The target is the imidazole glycerol phosphate synthase subunit HisH.

Target sequence: MIAIVKDCGTNVASLVYALERIGKTAIVTNDAEIIETASHVILPGVSSATRAMAKLKENNLTEIIKNLKQPVLGICSGMQILFSQSEEGMTATLDIIPGQVKKLMSTQQCVLPHMGWNRVCEIKKNEPLFEDVPDDSYVYYVHSFAVACLPQTIAQSSYAEIFSAAVLHKNFYGVQFHPERSGKIGENILNNFVNL

Starting binder sequence: GSYDDLTPEERQAIQSRVEDAMKDIFEEVVFGGNHFDSPEELRQFIEDKLAEHPGLIEYMTARQLEYFFRNGEEWLEHQ

The predicted pose of the binder on its target:
């Protein structure tokens, strides 16, 4: 049983459909007991870190999530809230992974937000999340904030600057891209996650 | 015009608002459960959403506009 933590008004249908395509049933919920007893937990993205944290606090889920022991995957803003703080709205986040989410550099060649397909590279050797995912595979991004590379980084991407495409700390995984919109590569990553 | 009269700090704040709006609109394109039958439908959707931010398009650079619509068309081709 996979639990997708309900985000305020975020459409998670594409994530549910992606999991169904790999034969997995997901429940979209903010019920703490369901989340705590699920075999896997996903923190979905598409909202800001500020909105994500406000919703978690409103539903009394911050401590529940911090104390989960099963595999957890944060997607986009769901990855970003795993860190200590975000420049987006000057938001204090879950503080599971030490670090700060910062706005990406904007240049003439690289306007914000970072939108579209980009390579994920420097994938950590023998990383289960990336089983059967070749270095330099393309994944789909929509974001203006990111985390610089740090010891927890397991893959990176570049858009004006290098940033953490994926992270791992204990049972907490994060991906900055949207695997539910990343085609076969994204499907493989989701399949790897649900078989952890 | 009035944009030329802004301080660097005021211009940066406006550009942050532009970038935030672009992200929100593009997220709705990609994740909002919409179906577009043509690039023209996608363009109209984006234009309607930009209109919900009065005056915002006047502060978008030609580069931002080109980038925004090009990435929308690319996504449509790959969906």
């Amino acid at each position: 049983m996979i639990a997708i933590v309900k985000d305020c008004g975020t459409n998670v249908a594409s994530l549910v459909y992606a999991l169904e395509r790999i034969g997995k049933t997901a429940i979209v919920t903010n019920d703490a007991e369901i989340i705590e007893t699920a075999s896997h937990v996903i923190l979905p993205g598409v909202s800001s870190a500020t909105r994500a944290m406000a919703k978690l606090k409103e539903n009394n889920l911050t401590e529940i999530i911090k104390n989960l022991k099963q595999p957890v995957l944060g997607i986009c803003s769901g990855m970003q809230i795993l860190f200590s703080q975000s420049e987006e709205g000057m938001t204090a986040t879950l503080d599971i992974i030490p670090g700060q989410v910062k706005k990406l550099m904007s240049t003439q060649q690289c306007v914000l937000p970072h939108m579209g397909w980009n390579r994920v590279c420097e994938i950590k050797k023998n990383e289960p999340l990336f089983e059967d995912v070749p270095d330099d595979s393309y994944v789909y991004y929509v974001h203006s904030f990111a985390v610089a590379c740090l010891p927890q980084t397991i893959a990176q991407s570049s858009y004006a600057e290098i940033f953490s495409a994926a992270v791992l700390h204990k049972n907490f995984y994060g991906v900055q891209f949207h695997p539910e919109r990343s085609g076969k590569i994204g499907e493989n990553i989701l399949n790897n996650f649900v078989n952890l | 015009g009035s944009y030329d009269d802004l301080t660097p700090e005021e211009r940066q704040a406006i550009q942050s608002r532009v970038e935030d709006a672009m992200k929100d609109i593009f997220e709705e394109v990609v994740f909002g459960g919409n179906h577009f039958d043509s690039p023209e439908e996608l363009r109209q959707f984006i234009e309607d959403k930009l209109a919900e931010h009065p005056g915002l398009i006047e502060y978008m650079t030609a580069r931002q506009l080109e980038y925004f619509f090009r990435n929308g068309e690319e996504w449509l081709e790959h969906q």

All structures and binding changes described here are computational predictions, not experimental observations.

After E19Q, F26H and R63L, the binder is predicted to lose affinity relative to the incumbent, here the starting design. In binder helix 1, Q19 reduces a salt bridge with target K103 to a hydrogen bond, and H26 hydrogen-bonds to target Y140 where phenylalanine packed against it. In helix 4, L63 trades a hydrogen bond to the backbone of target Q108 for packing. This mutant cannot apportion the loss among them.

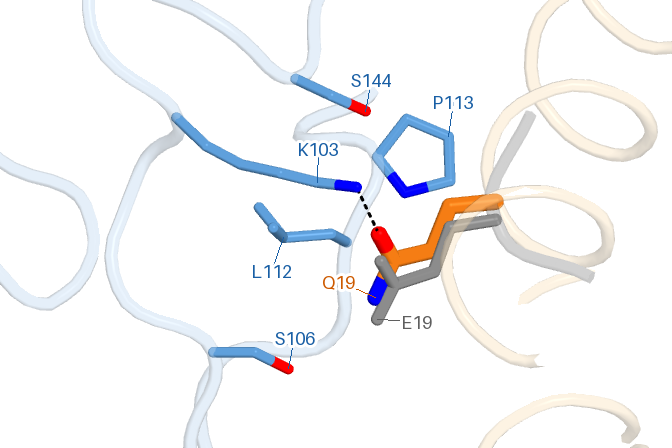
E19Q near target K103, L112 and P113, with the old side chain gray, the new one orange and target residues blue. In every panel, a dashed line is a polar contact in that particular model; the text follows the consensus of the predictions, so the two can differ.

The predicted binding change for Q64Y is a large decrease. Q64, in helix 4, has no stable contact, whereas tyrosine packs against target V111 and hydrogen-bonds to the L112 backbone. However, binder M22, F26 and Y67 lose contacts with target P113, V142 and the M115 backbone, respectively, suggesting that the ring displaces its neighbors.

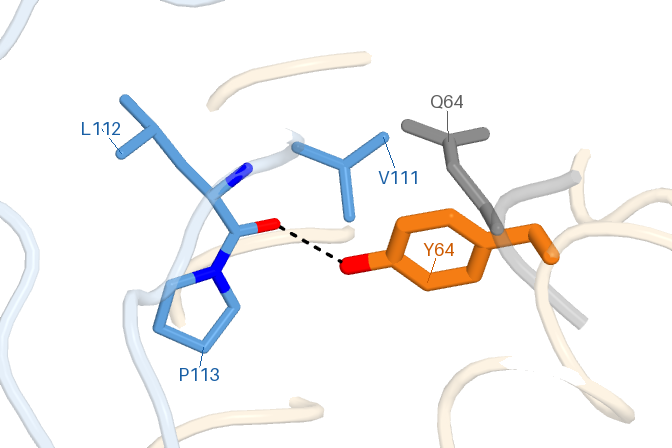
Q64Y beside target V111, L112 and P113.

As a result of E27K, F31Q and Y67I, much of the predicted affinity is lost. No reliable bound structure emerges. Binder E27 only grazes the target, but F31 packs against target H178, E180 and R181, and Y67 lies against V111 and M115 while hydrogen-bonding to Y159 and the nearby backbone. Removing both rings is a plausible cause, though untested separately.

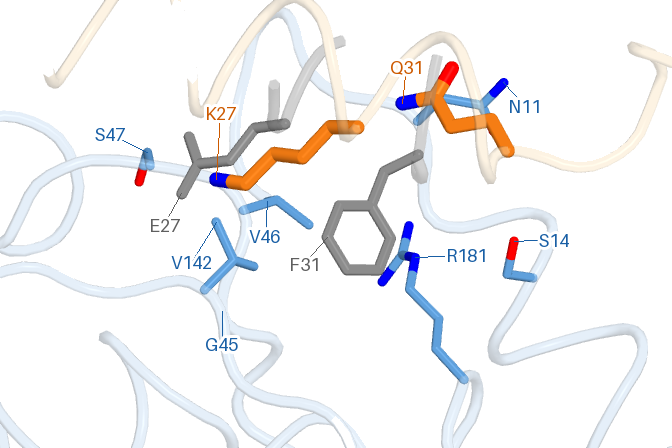
F31Q and E27K near target N11, V46, V142 and R181.

Mutant A21L has enhanced predicted binding and becomes the incumbent. Neither residue at this helix 1 position makes a lasting target contact, so the interface does not explain the gain. Leucine might improve packing within the binder.

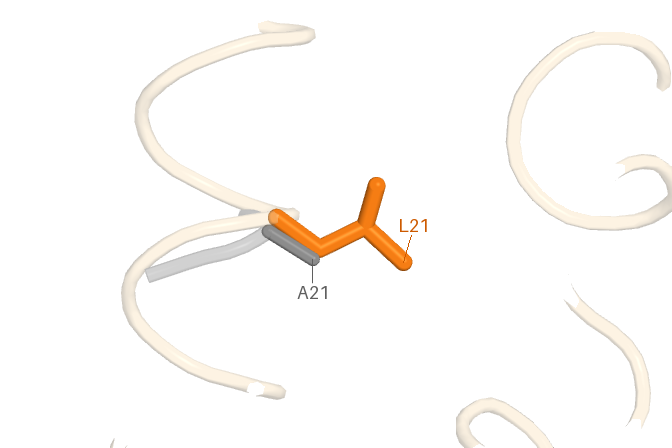
A21L, with no target residue close enough to be drawn.

The predicted affinity conferred by K23D, F31W and R63K trails far behind that of the incumbent. The mutant cannot be placed on the target with confidence. In the incumbent, binder K23 rests against target P113 and H143 and hydrogen-bonds to the S47 backbone. Aspartate shortens that side chain and reverses its charge, tryptophan may crowd the F31 site, and lysine may not reproduce the R63 bond to target Q108.

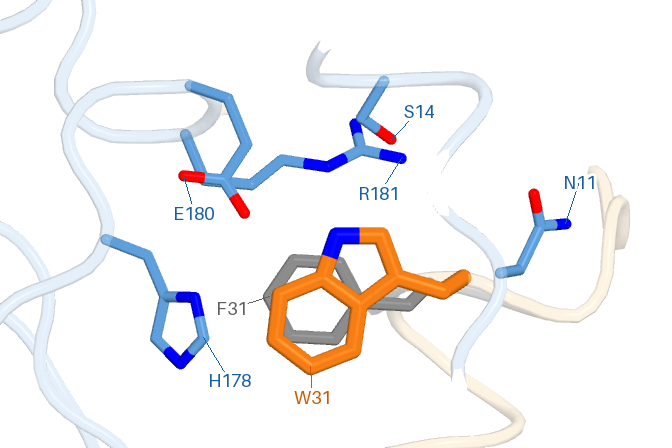
F31W laid onto the earlier design's pose, near target N11, H178, E180 and R181.

Predicted affinity for Q64Y, now on the A21L background, is severely compromised. The tyrosine again reaches target V111 and the L112 backbone. Binder F31 gains packing against target N11, but F26 once more loses V142, consistent with a shift that unseats helix 1.

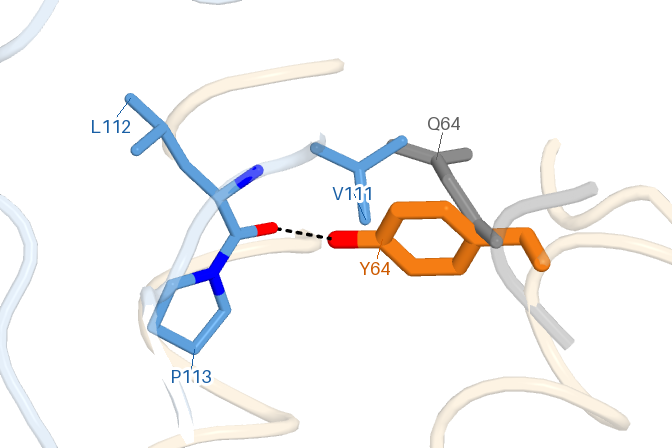
Q64Y with target V111, L112 and P113.

After E19Q, F26H and Q64Y, the binder is expected to show a large loss in affinity. Q19 and H26 again hydrogen-bond to target K103 and Y140, and Y64 takes up its place against V111. Binder E27 gains packing against target V142, while Y67 loses its bond to the M115 backbone. Q64Y alone could account for a drop of this size.

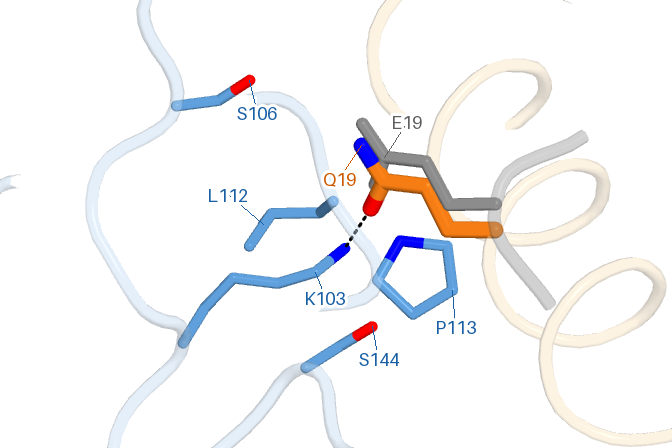
E19Q near target K103, L112 and P113.

The predicted binding change for M22S, E27Y and E74K is a decrease. Binder Y27 packs against target V46, S47, V142 and H178 and adds hydrogen bonds there. S22 still touches target P113, though with less nonpolar surface than methionine, and K74 gives up a marginal contact with W117. Binder K23 pairs with target E88, but D20 also approaches that acid. Repulsion or poorer packing may outweigh the new contacts.

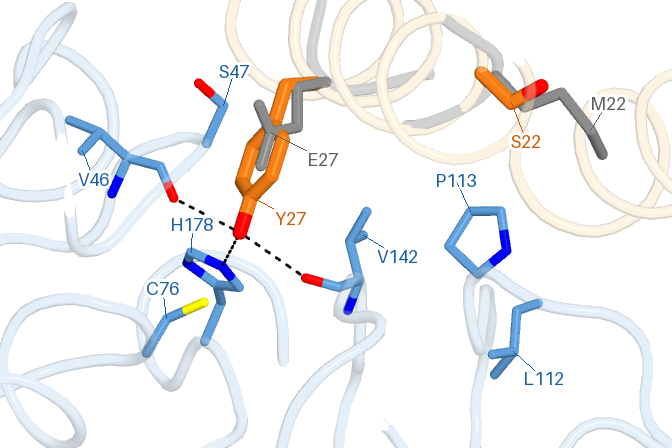
E27Y and M22S near target V46, S47, P113, V142 and H178.

As a result of M22Q, E27L and F68Y, predicted affinity falls sharply. No dependable pose is obtained. The mutations add polarity where binder M22 meets target P113 and F68 meets M115, and remove a charge at position 27. Disturbed hydrophobic packing is a reasonable but unisolated explanation.

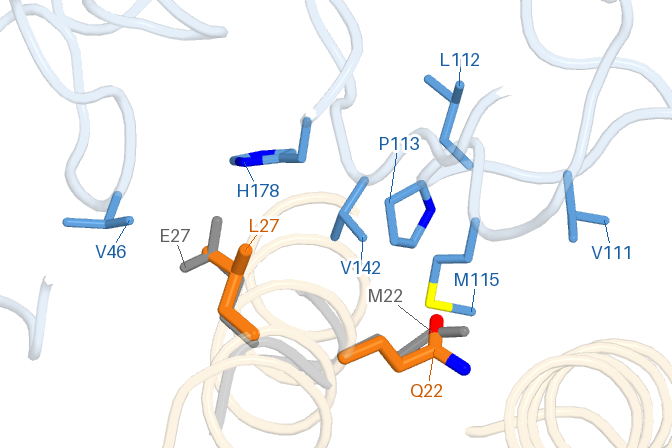
M22Q and E27L near target V46, P113, M115 and V142.

Mutant F26H has diminished predicted binding. Histidine keeps target M115 and V142 but replaces packing against Y140 with a hydrogen bond. New contacts from binder E27 to target V142 and from Y67 to the V111 backbone do not compensate. This hydrophobic patch appears to prefer a nonpolar ring, and F26H could explain the first mutant's loss.

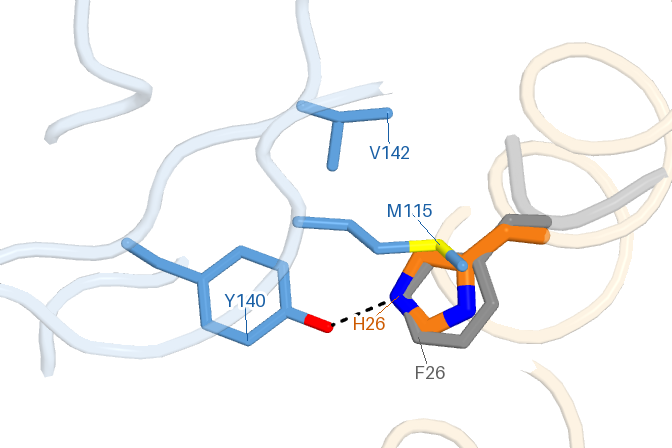
F26H against target M115, Y140 and V142.

The predicted affinity conferred by Q12A, R70E and N71K exceeds that of the incumbent, and all three are carried forward. Binder positions 12 and 70 make no persistent target contact before or after, and K71 packs against target M115 as asparagine did. The contacts leave the gain unexplained. Helix stability or lysine's longer aliphatic stem might contribute, but no single mutation can be credited.

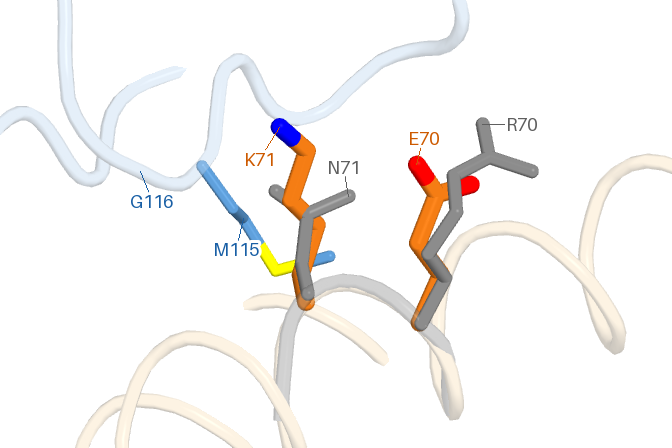
N71K and R70E near target M115 and G116.

Predicted affinity for K23R, F26Y and E74Y is heavily compromised. Binder R23 keeps target P113 and adds a salt bridge to E88, Y26 retains its packing and hydrogen-bonds to Y140, and Y74 lies against W117 as glutamate did. These contacts offer no evident cause, although a polar group at position 26 again accompanies a loss.

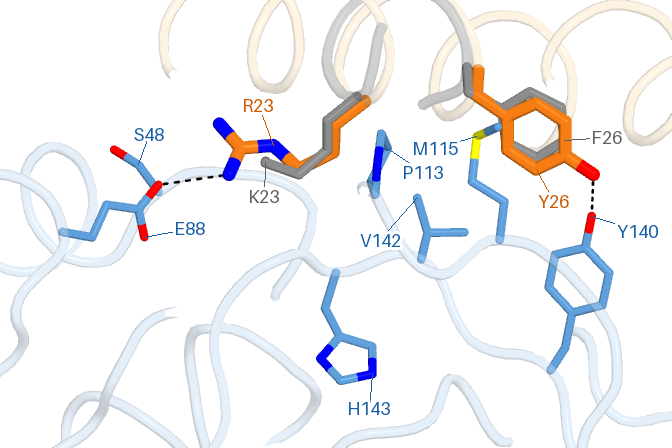
K23R and F26Y near target E88, P113, M115, Y140 and V142.

After F31Y, the binder shows a large predicted loss in affinity. Tyrosine extends its packing to target T10, N11 and S14 and hydrogen-bonds to H178 and E180. It forfeits the packing against H178 and the hydrogen bond from its own backbone to N11. The added hydroxyl probably forces the ring to reposition, and burying it may carry a desolvation cost.

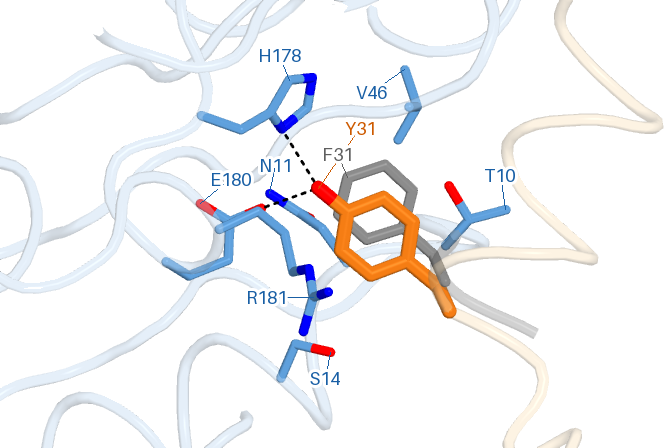
F31Y among target N11, S14, H178, E180 and R181.

The predicted binding change for E74Q is negligible, and the incumbent stands. Binder E74 packs against target W117, whereas glutamine only brushes G116 and W117. Neither the charge nor this contact seems to contribute much.

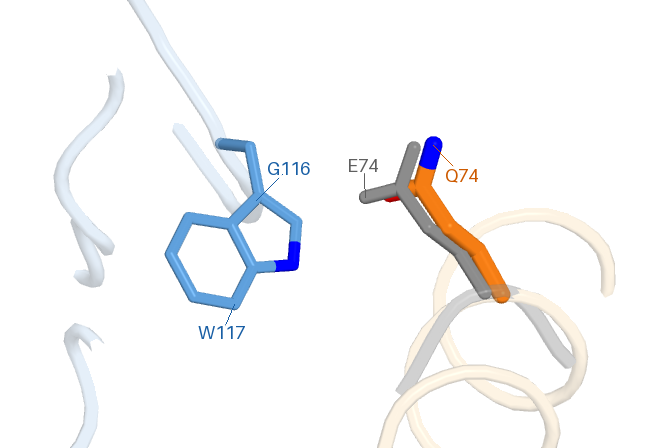
E74Q beside target G116 and W117.

As a result of E27Q, predicted affinity is neither appreciably gained nor lost. Both side chains merely skim target V46 and V142, and a new salt bridge from binder K23 to target E88 brings no clear benefit. The mutation is not kept.

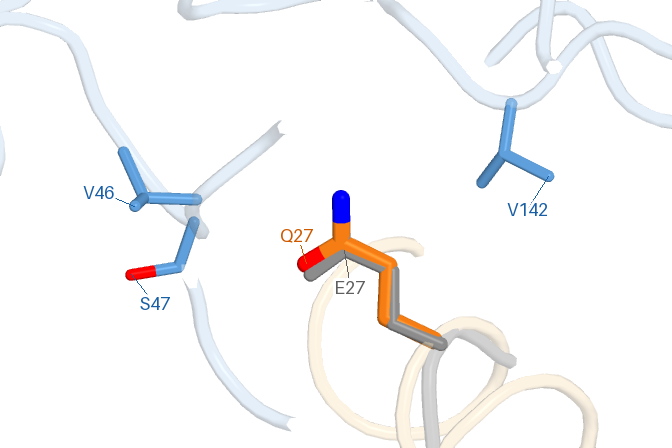
E27Q near target V46, S47 and V142.

Mutant E19Q preserves predicted binding without displacing the incumbent. Glutamine still packs against target L112, and a hydrogen bond to K103 apparently substitutes for the salt bridge. Its earlier companion mutations are therefore the likelier sources of those losses.

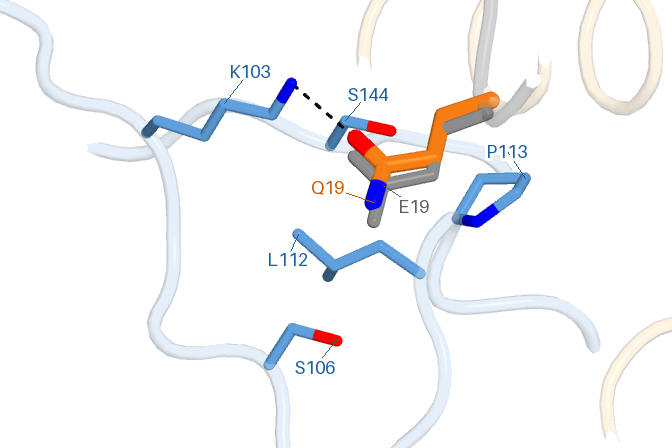
E19Q beside target K103 and L112.

The predicted affinity conferred by R63I roughly equals that of the incumbent, which is retained. Arginine hydrogen-bonds to the backbone of target Q108 and touches V111, while isoleucine simply packs against Q108. The hydrogen bond appears dispensable.

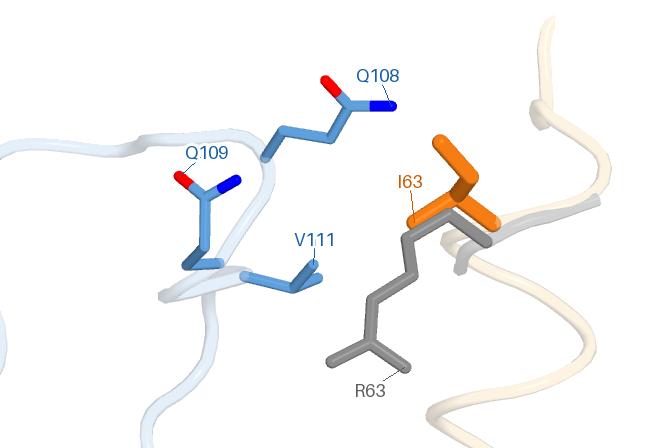
R63I near target Q108, Q109 and V111.

Predicted affinity for S16D is essentially unaltered, and the mutation is not adopted. Aspartate converts a hydrogen bond with target K103 into a salt bridge. As at binder position 19, charge pairing with this lysine seems to offer little over a neutral bond.

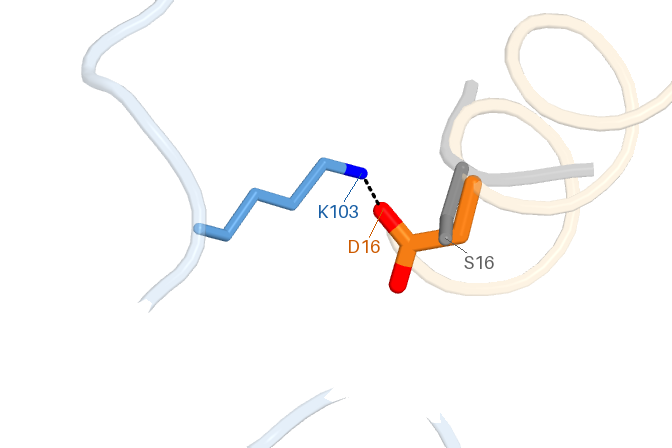
S16D beside target K103.

The best design overall carries Q12A, A21L, R70E and N71K. It is predicted to bind far better than the starting design, with a confidently modelled interface.

Final binder sequence: GSYDDLTPEERAAIQSRVEDLMKDIFEEVVFGGNHFDSPEELRQFIEDKLAEHPGLIEYMTARQLEYFFEKGEEWLEHQ

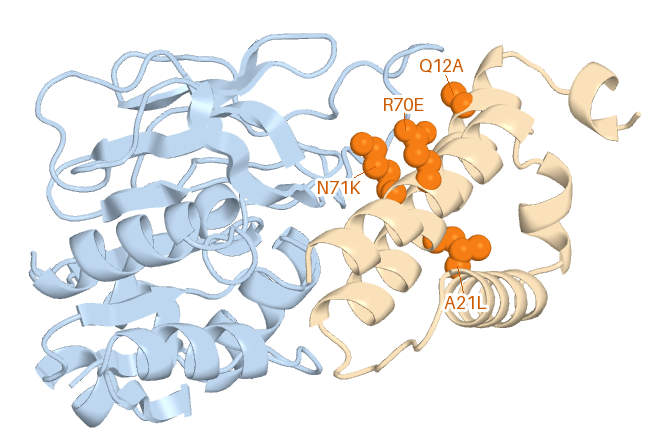
The final complex, with the target pale blue, the binder pale orange and side chains that differ from the start as orange spheres.

The predictions favor phenylalanine at binder position 26, against target M115, Y140 and V142, and at position 31, against H178, E180 and R181 with its backbone bonded to N11. They also favor retaining M22 and K23 on target P113, and Y67 and F68 around M115, although these were changed only in combinations. Binder V30 and W75 contact target R181 and Y140, respectively, and are untested.

Target K103 accepts neutral or acidic partners at binder positions 16 and 19, and positions 27, 63 and 74 tolerate the single substitutions tried. The changes to avoid are polar rings at positions 26 and 31 and tyrosine at 64, even when they add hydrogen bonds. The predicted gains come from mutations that leave the central contacts intact, mostly at positions that do not touch the target.